Researcher: How does an antibody grip a site where positive and negative charges sit beside an exposed aromatic ring and a proline-containing loop? The target is a bacterial protein containing a cysteinyl-tRNA ligase anticodon binding domain, and the binder is an antibody Fv.

Target sequence: MGQVLGLLPADYAELEEKGGGDLDALMQILIDIRNKLRKEKQFALADEIRDRLKQAGIELKDTPQGTEWKLV

Starting binder: VH: QVQLQQWGAGLLKPSETLSLTCGVYGESLSGSSFSWVRQPPGKRLEWIGEIHDSGNTIYHPSLKSRVTISLDMSKNQFSLNLTSVTAADTAVYFCARLHYIIDDHLGPWGQGTLVTVSS VL: DIQMTQSPSFVSASVGDRVTITCRASQGISKYLAWYQQKPGKAPKLVIYAASNLQSGVPSRFSGSGSGTEFTLTISSLQPEDFATYYCQHYTKIPSFGQGTKLEIK

A model of the two together, with the target as the first chain:
Amino acid sequence: MGQVLGLLPADYAELEEKGGGDLDALMQILIDIRNKLRKEKQFALADEIRDRLKQAGIELKDTPQGTEWKLV
Amino acid sequence: QVQLQQWGAGLLKPSETLSLTCGVYGESLSGSSFSWVRQPPGKRLEWIGEIHDSGNTIYHPSLKSRVTISLDMSKNQFSLNLTSVTAADTAVYFCARLHYIIDDHLGPWGQGTLVTVSS
Amino acid sequence: DIQMTQSPSFVSASVGDRVTITCRASQGISKYLAWYQQKPGKAPKLVIYAASNLQSGVPSRFSGSGSGTEFTLTISSLQPEDFATYYCQHYTKIPSFGQGTKLEIK
């Protein structure tokens, strides 16, 4: 088993540690803005935020308790 | 699962104030907007306005001068006051909820209250 | 103010028929349109949201299409419980409803 194109588990752990706090804060800002846009019925802009985040490898999940996110 | 039940007086004289209350049961009010919609007999539904969980309100411009929607978080209730009623305000009044985080549209709805303004 | 106009105002149809109801917005609303079913004495029930998305628990014989200013609701094979009044509604800015389409048993 060779490392052809892989990200090692250690590489994932390092990225997660280095960016986790900063990324969490940035994502909370984006989620808050998106929720405000939805509340104000500006759905096209809210959908654009979701679409651009997905293009950047971030998936949103809207739940009754709030919007969650994960790297994909 | 969220349930809405509504109450208030259904028979009014002209110039009185319509006052309806809607109780919200089963979930947190966070992330929600609460709306009033009315339907005159045999006619289309008319959106009256809404109140957000923050307390901010939006009213239909044609009713803005007469309508007040209030939210009581401690009782999980929101209310409609419509002043200076006339026969044109005769309708079935519905409360409804929008969870603006997960939904684009109204639901669930209250059971409806017929309000009749005597001529 | 965005006006919503439905056609036809009523449809007389039999169980098993295919029915199409249309809705026109006076200004573009993209896909931000819902379809509601209402039976006498009851609150409206959501059928379709965002022009084409079927609400959970609604039978797959219901479908919606359209974008911009022209929208349709289709019921592919009518069932007895489908006889009701149907409303379109845009939900941008100040929401408004169409005048309704009453679907009656022939």
């Amino acid at each position: 088993m060779g490392q052809v194109l892989g990200l090692l588990p250690a590489d994932y752990a390092e990225l997660e540690e280095k960016g986790g706090g900063d990324l969490d804060a940035l994502m909370q800002i984006l989620i808050d803005i998106r929720n405000k846009l939805r509340k104000e019925k500006q759905f096209a802009l809210a959908d654009e935020i979701r679409d651009r985040l997905k293009q950047a490898g971030i998936e949103l999940k809207d739940t009754p308790q709030g919007t969650e996110w994960k790297l994909v | 699962q969220v349930q809405l039940q509504q109450w208030g007086a259904g028979l009014l004289k002209p110039s009185e104030t319509l006052s309806l209350t809607c109780g919200v049961y089963g979930e947190s009010l966070s992330g929600s907007s609460f709306s009033w919609v009315r339907q005159p007999p045999g006619k289309r539904l008319e959106w009256i306005g809404e109140i957000h969980d923050s307390g901010n309100t939006i009213y239909h411009p044609s009713l803005k001068s007469r309508v007040t929607i209030s939210l009581d978080m401690s009782k999980n209730q929101f209310s409609l006051n419509l002043t200076s009623v006339t026969a044109a305000d005769t309708a079935v009044y519905f409360c409804a909820r929008l969870h603006y985080i997960i939904d684009d549209h109204l639901g669930p709805w209250g059971q409806g209250t017929l309000v009749t303004v005597s001529s | 103010d965005i006006q919503m106009t439905q056609s036809p105002s009523f449809v007389s149809a039999s169980v098993g028929d295919r029915v199409t109801i249309t809705c026109r917005a006076s200004q573009g609303i993209s896909k931000y349109l819902a379809w509601y079913q209402q039976k006498p004495g009851k609150a409206p029930k959501l059928v379709i949201y965002a022009a084409s998305n079927l609400q959970s628990g609604v039978p797959s014989r219901f479908s919606g299409s359209g974008s911009g200013t022209e929208f349709t609701l289709t019921i592919s094979s009518l069932q007895p419980e489908d006889f009701a009044t149907y409303y379109c509604q845009h939900y941008t800015k100040i929401p408004s409803f169409g005048q309704g389409t009453k679907l009656e048993i022939k």

Modeller: Every structure and change in binding here is computed, and none is measured. Numbering runs sequentially along each chain, without an antibody numbering scheme.

Researcher: The first design swaps light-chain K93R, in CDR-L3, where the lysine only grazes target Lys41. Is it correct to say that it outperforms the starting sequence?

Modeller: No, predicted binding is on par, so the start remains the parent sequence. Arginine brushes target Glu40 and Lys41, probably too lightly to matter.

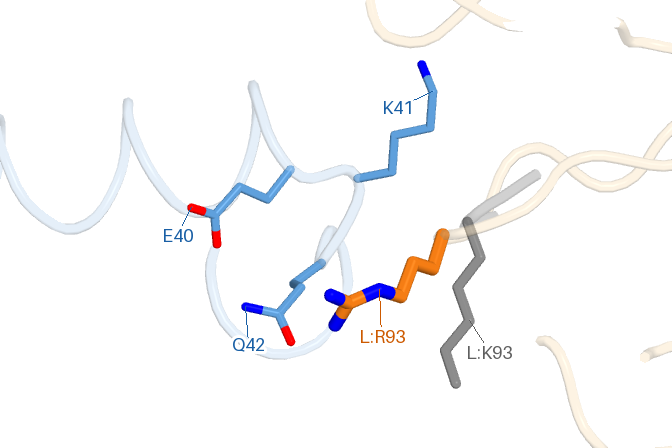
Light-chain K93R near target Glu40, Lys41 and Gln42, with the old side chain gray, the new one orange and target residues blue. Throughout, dashed lines are the polar contacts of just the one model drawn; some don't hold up in repeat predictions, and the text doesn't count them.

Researcher: Heavy-chain Tyr100, in CDR-H3, lies against target Lys39 and hydrogen-bonds to it, while its backbone bonds to Arg38. Would binding suffer with Y100I?

Modeller: Yes, it is predicted to suffer. No reliable pose emerges, so I can only infer that branched isoleucine substitutes poorly for the flat ring.

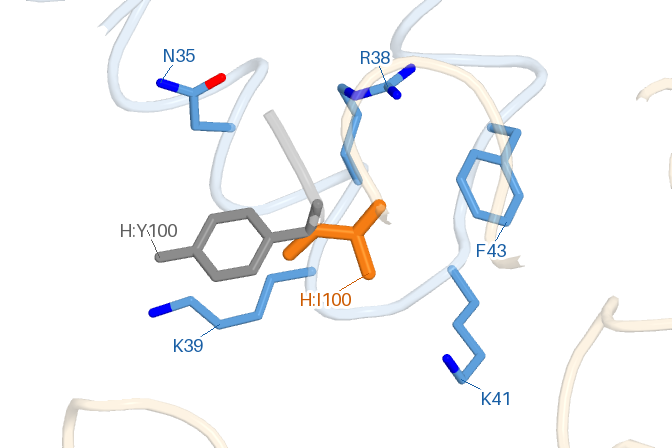
Heavy-chain Y100I laid onto the earlier pose, near target Arg38 and Lys39.

Researcher: Heavy-chain Glu50, in CDR-H2, forms a salt bridge with target Lys41. Does E50G leave binding unchanged?

Modeller: No, computed binding goes down. The pose is uncertain, but glycine has no side chain, so Lys41 presumably loses its charge partner.

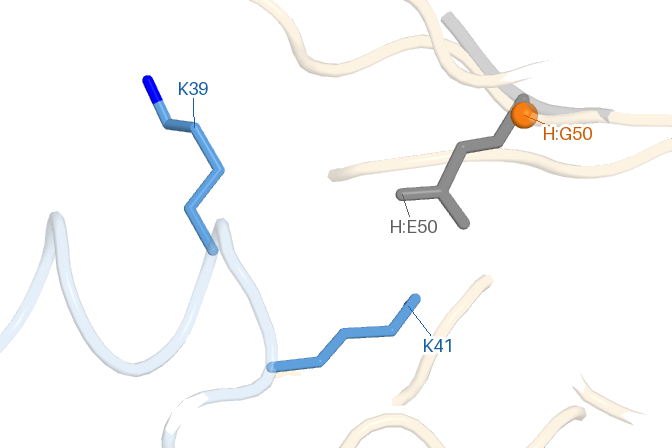
Heavy-chain E50G laid onto the earlier pose, near target Lys39 and Lys41.

Researcher: Heavy-chain Asp104, in CDR-H3, pairs with target Arg38 and touches Phe43. Should D104K keep, gain or lose binding?

Modeller: It is expected to lose binding. There is no trustworthy pose, though a positive charge facing Arg38 would plausibly turn attraction into repulsion.

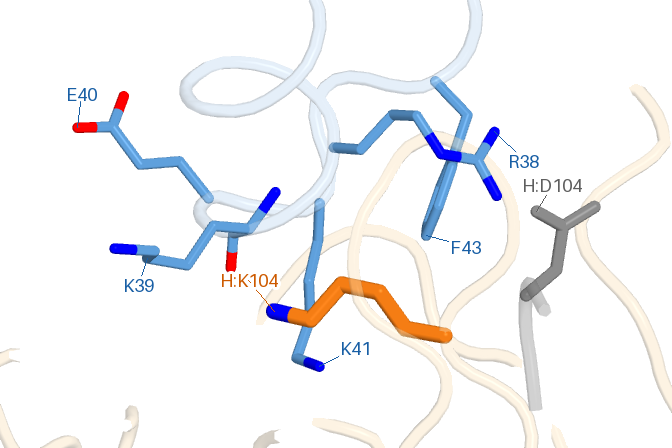
Heavy-chain D104K laid onto the earlier pose, near target Arg38 and Phe43.

Researcher: Heavy-chain His52, in CDR-H2, rests on target Lys39. Is the interaction likely to be reinforced by H52D?

Modeller: Yes, the prediction is that it is reinforced, and this design becomes the parent sequence. Aspartate keeps the contact and adds a salt bridge to Lys39, which also gains a hydrogen bond from heavy-chain Ser54. A negative charge seems to suit this lysine better than a mostly neutral histidine does.

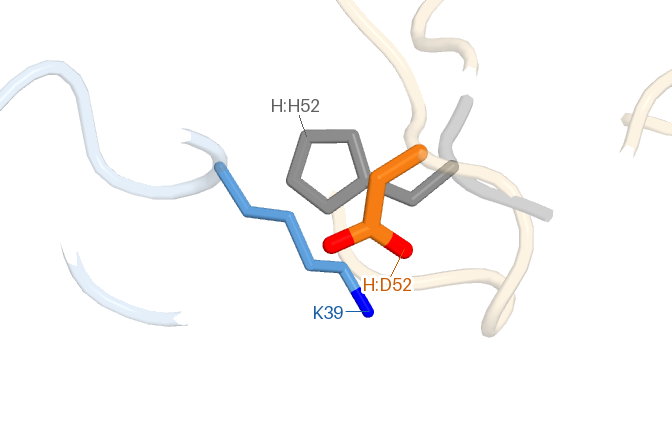
Heavy-chain H52D beside target Lys39.

Researcher: Heavy-chain Gly31, in CDR-H1, has no lasting contact with the target. Is the binder worse than the parent sequence after G31F?

Modeller: No, it is predicted to bind better, and the swap joins H52D in the parent sequence. The ring settles against target Gln65 and Gly66, while heavy-chain Ile101 trades Gly66 for Asn35 and Asp62. The gain probably comes from covering more surface, since a target glycine leaves its backbone open to a flat ring.

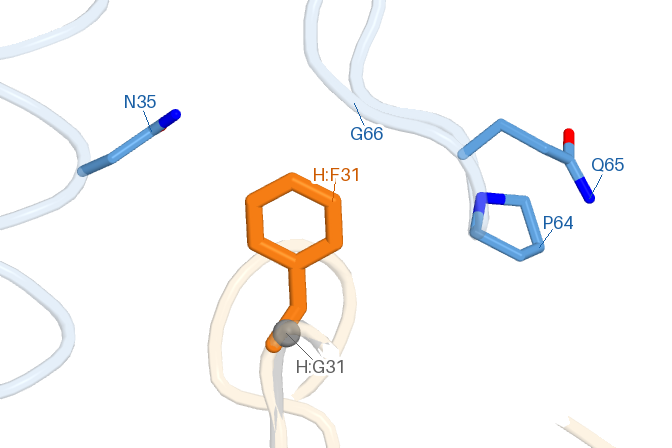
Heavy-chain G31F near target Pro64, Gln65 and Gly66.

Researcher: In this parent sequence, heavy-chain Tyr100 rests on target Lys39 and bonds through its backbone to Arg38. Does Y100F outperform it?

Modeller: No, it underperforms in the prediction. Phenylalanine keeps both contacts, although light-chain Tyr32 loses a hydrogen bond to the backbone of target Ala44. The missing hydroxyl may matter, but it has no steady bond in this parent sequence, so the contacts do not fully explain the loss.

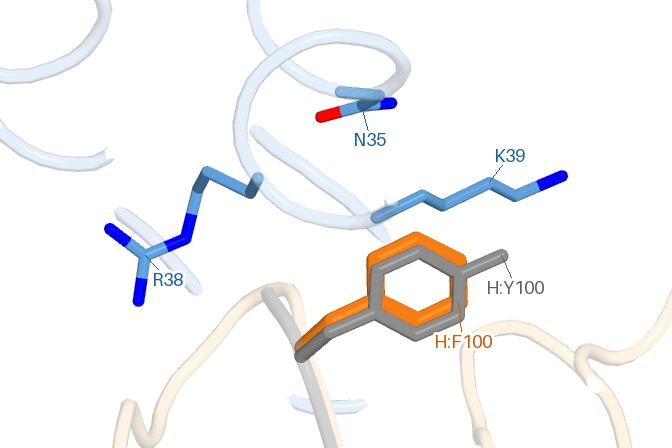
Heavy-chain Y100F near target Asn35, Arg38 and Lys39.

Researcher: Heavy-chain His99, in CDR-H3, sits against target Pro64 and hydrogen-bonds to its backbone. Would H99L hurt binding?

Modeller: Yes, modelled binding suffers. Leucine still touches Pro64, but its side chain cannot make the hydrogen bond. That suggests nonpolar contact alone is insufficient here.

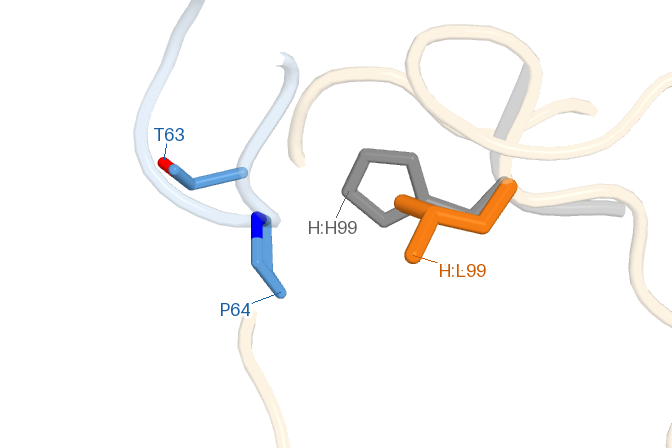
Heavy-chain H99L beside target Thr63 and Pro64.

Researcher: Heavy-chain Phe31 covers target Gln65 and Gly66. Does binding stay the same with F31T?

Modeller: No, predicted binding falls. Threonine merely skims Pro64, and heavy-chain Ile101 loses target Asp62. Like glycine, threonine appears too small to cover this patch.

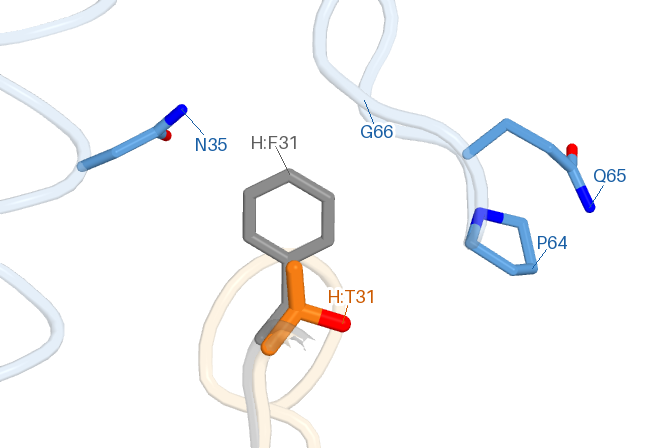
Heavy-chain F31T near target Pro64, Gln65 and Gly66.

Researcher: What is expected of heavy-chain Y100L, which replaces the ring lying on target Lys39: binding kept, gained or lost?

Modeller: A large loss is expected. Leucine retains the Lys39 contact and the backbone bond to Arg38, but heavy-chain Phe31 loses target Gly66 and heavy-chain Ile101 loses Asn35. Tyrosine's shape may help position its neighbours.

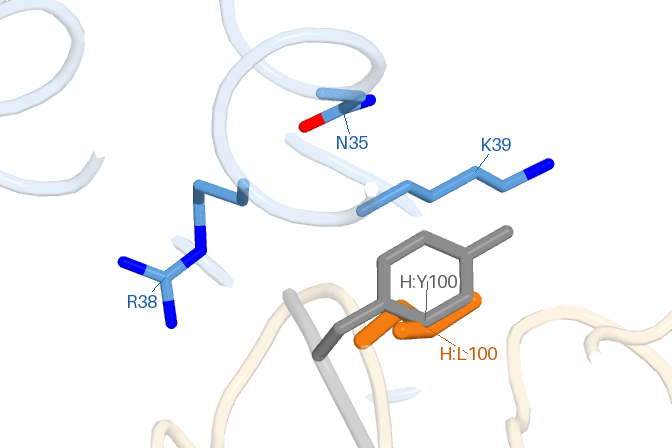
Heavy-chain Y100L near target Asn35, Arg38 and Lys39.

Researcher: Heavy-chain Asp52 lies against target Lys39. Is D52I likely to strengthen the interaction?

Modeller: No, the prediction has it weakened. Isoleucine still touches Lys39, but that lysine loses its salt bridge with heavy-chain Asp53 and its hydrogen bond with Ser54. With both histidine and isoleucine trailing aspartate, the charge looks like the useful feature.

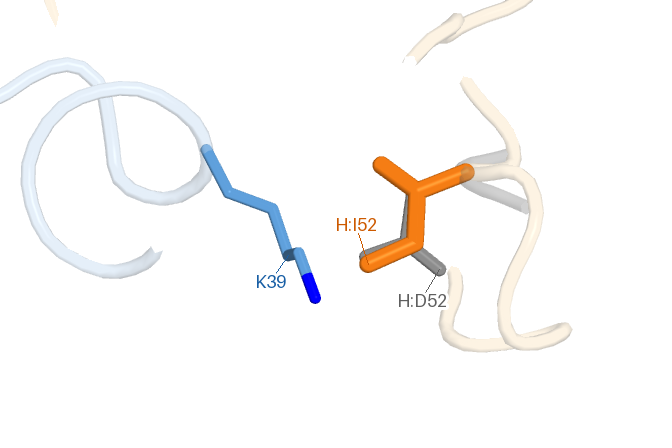
Heavy-chain D52I beside target Lys39.

Researcher: Heavy-chain Ile101, in CDR-H3, nestles against target Asn35 and Asp62, and its backbone bonds to Arg38. Does I101T make a worse binder?

Modeller: Yes, it is computed to bind worse. Threonine gives up those contacts for a hydrogen bond to the backbone of target Thr63. That apparently does not make up for isoleucine's close fit, even though heavy-chain Tyr100 gains contacts with Asn35 and Lys39.

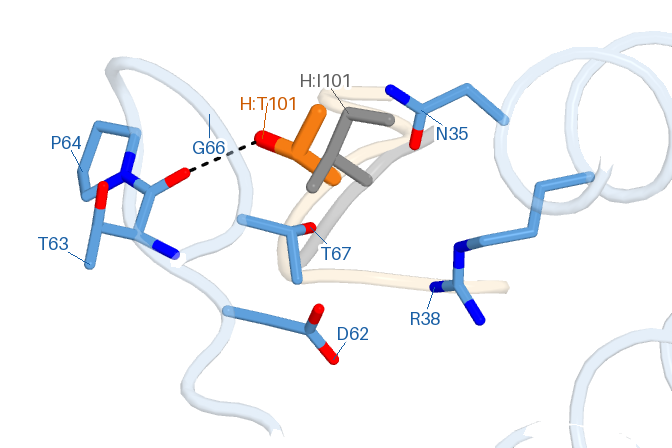
Heavy-chain I101T near target Asn35, Arg38, Asp62 and Thr63.

Researcher: Heavy-chain Y100Q puts an amide where the ring meets target Lys39. Does that design beat the parent sequence?

Modeller: No, its predicted binding is far weaker. Glutamine keeps the Lys39 contact and the backbone bond to Arg38, but heavy-chain Phe31, Ser54 and Asp104 each lose a target contact. A flexible polar chain seems unable to support the surroundings as tyrosine does.

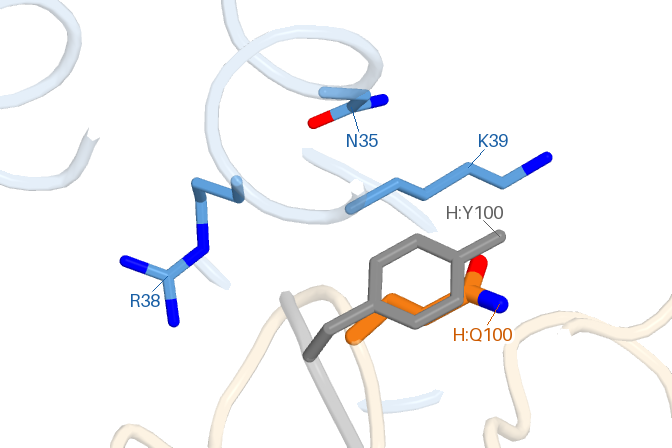
Heavy-chain Y100Q near target Asn35, Arg38 and Lys39.

Researcher: Light-chain Thr92, in CDR-L3, hardly reaches target Lys41. Would binding suffer with T92Q?

Modeller: No, it is predicted to hold steady, and the parent sequence keeps threonine. Glutamine hydrogen-bonds to the backbone of target Phe43 and Ala44, while light-chain Tyr32 loses its own bond to Ala44. The gains and the loss may roughly cancel.

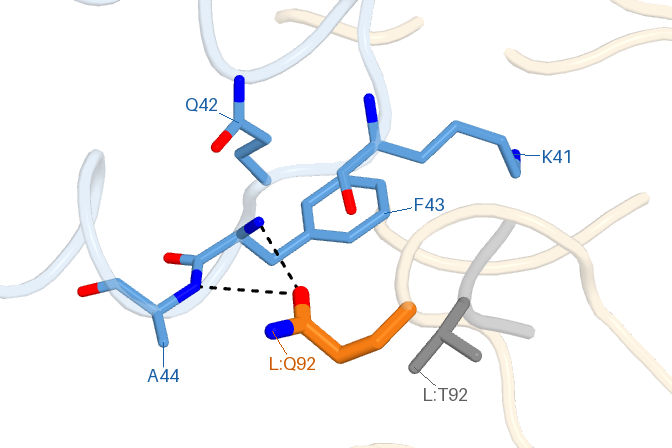
Light-chain T92Q near target Lys41, Phe43 and Ala44.

Researcher: Heavy-chain Y100D replaces the tyrosine that contacts target Arg38 and Lys39 with an acid. Is binding unchanged?

Modeller: No, computed binding drops sharply, and no dependable pose emerges. Presumably a negative charge, even near two basic residues, cannot replace the ring's broad surface.

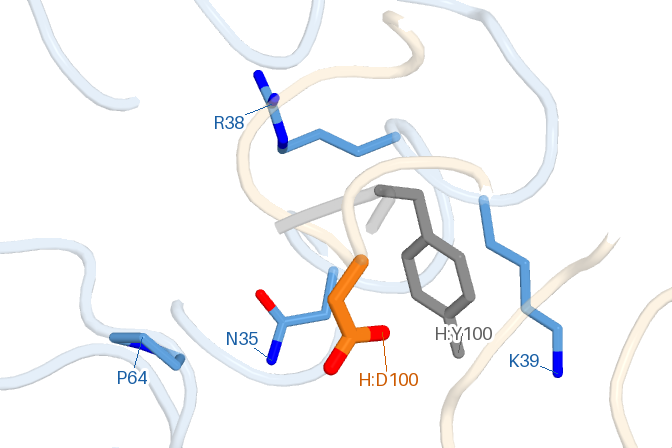
Heavy-chain Y100D laid onto the earlier pose, near target Arg38 and Lys39.

Researcher: Heavy-chain I101N changes the isoleucine that contacts target Asn35, Asp62 and Arg38. Should it keep, gain or lose binding?

Modeller: It is expected to lose a great deal. Like threonine, asparagine exchanges those contacts for a bond to the backbone of target Thr63. Both results suggest that this spot favors nonpolar bulk despite its polar neighbours.

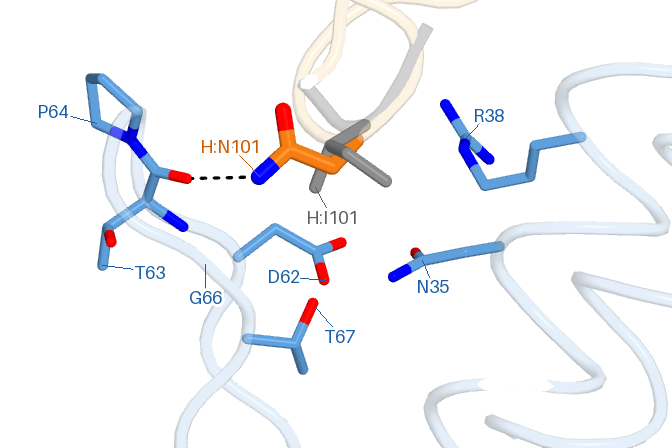
Heavy-chain I101N near target Asn35, Arg38, Asp62 and Thr63.

Researcher: Heavy-chain Ser33, in CDR-H1, makes only glancing contact with target Lys41. Is S33W likely to reinforce the interaction?

Modeller: Yes, it is predicted to do so strongly, and the swap is carried forward. Tryptophan lies against target Lys39 and Lys41 and hydrogen-bonds to the Lys39 backbone, while light-chain Tyr91 gains contact with Lys41. The broad ring probably suits the lysines' long hydrocarbon stems. That seems to outweigh losing the bonds from heavy-chain Asp53 and Ser54 to Lys39, and from light-chain Tyr32 to Ala44.

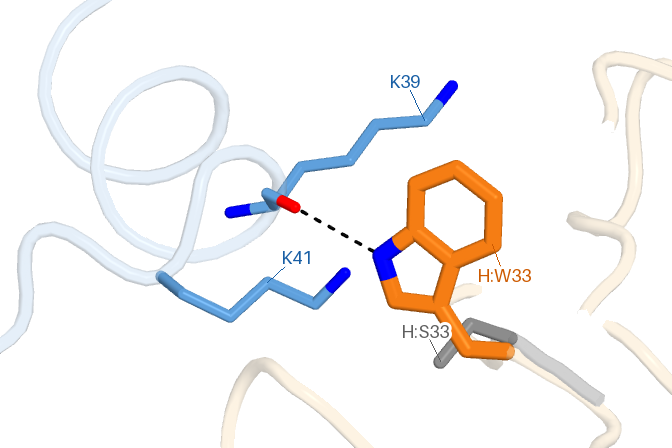
Heavy-chain S33W beside target Lys39 and Lys41.

Researcher: Which design is best overall?

Modeller: The one combining heavy-chain H52D, G31F and S33W, with the light chain unchanged. It is predicted to bind far better than the start, and its interface is modelled with confidence.

Final binder: VH: QVQLQQWGAGLLKPSETLSLTCGVYGESLSFSWFSWVRQPPGKRLEWIGEIDDSGNTIYHPSLKSRVTISLDMSKNQFSLNLTSVTAADTAVYFCARLHYIIDDHLGPWGQGTLVTVSS VL: DIQMTQSPSFVSASVGDRVTITCRASQGISKYLAWYQQKPGKAPKLVIYAASNLQSGVPSRFSGSGSGTEFTLTISSLQPEDFATYYCQHYTKIPSFGQGTKLEIK

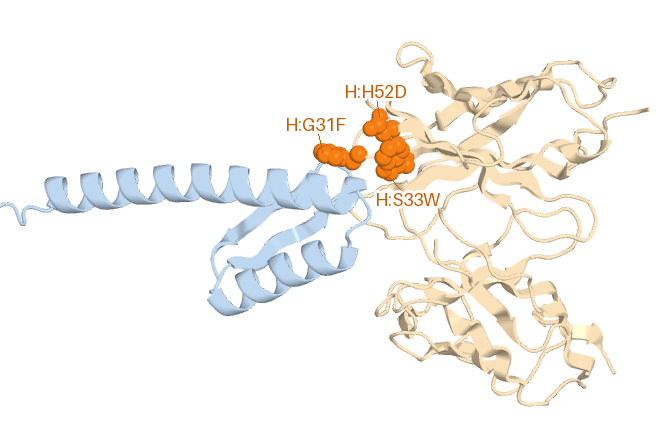
The whole final complex, with the target pale blue, the binder pale orange and the side chains that differ from the start as orange spheres.

Researcher: What does this target want from a binder?

Modeller: The predictions favor both acids and rings around its lysines. Heavy-chain Glu50 pairs with target Lys41 and heavy-chain Asp52 with Lys39, while heavy-chain Trp33 lies across both. Heavy-chain Tyr100 sits against Arg38 and Lys39, and does better than every replacement tried, even phenylalanine.

Along the target's stretch from Asp62 to Gly66, they favor a large ring at heavy-chain 31, a hydrogen-bonding histidine at 99 and nonpolar bulk at 101. Heavy-chain Ile102 and light-chain Tyr32 also contribute contacts, to that stretch and to target Phe43 respectively, but neither is varied here. The swaps at light-chain 92 and 93 make little predicted difference.

The predictions argue against removing the acids at heavy-chain 50 and 52, putting a positive charge at 104 near target Arg38, shrinking the rings at 31 and 100, or trading the close fit of Ile101 for a single hydrogen bond.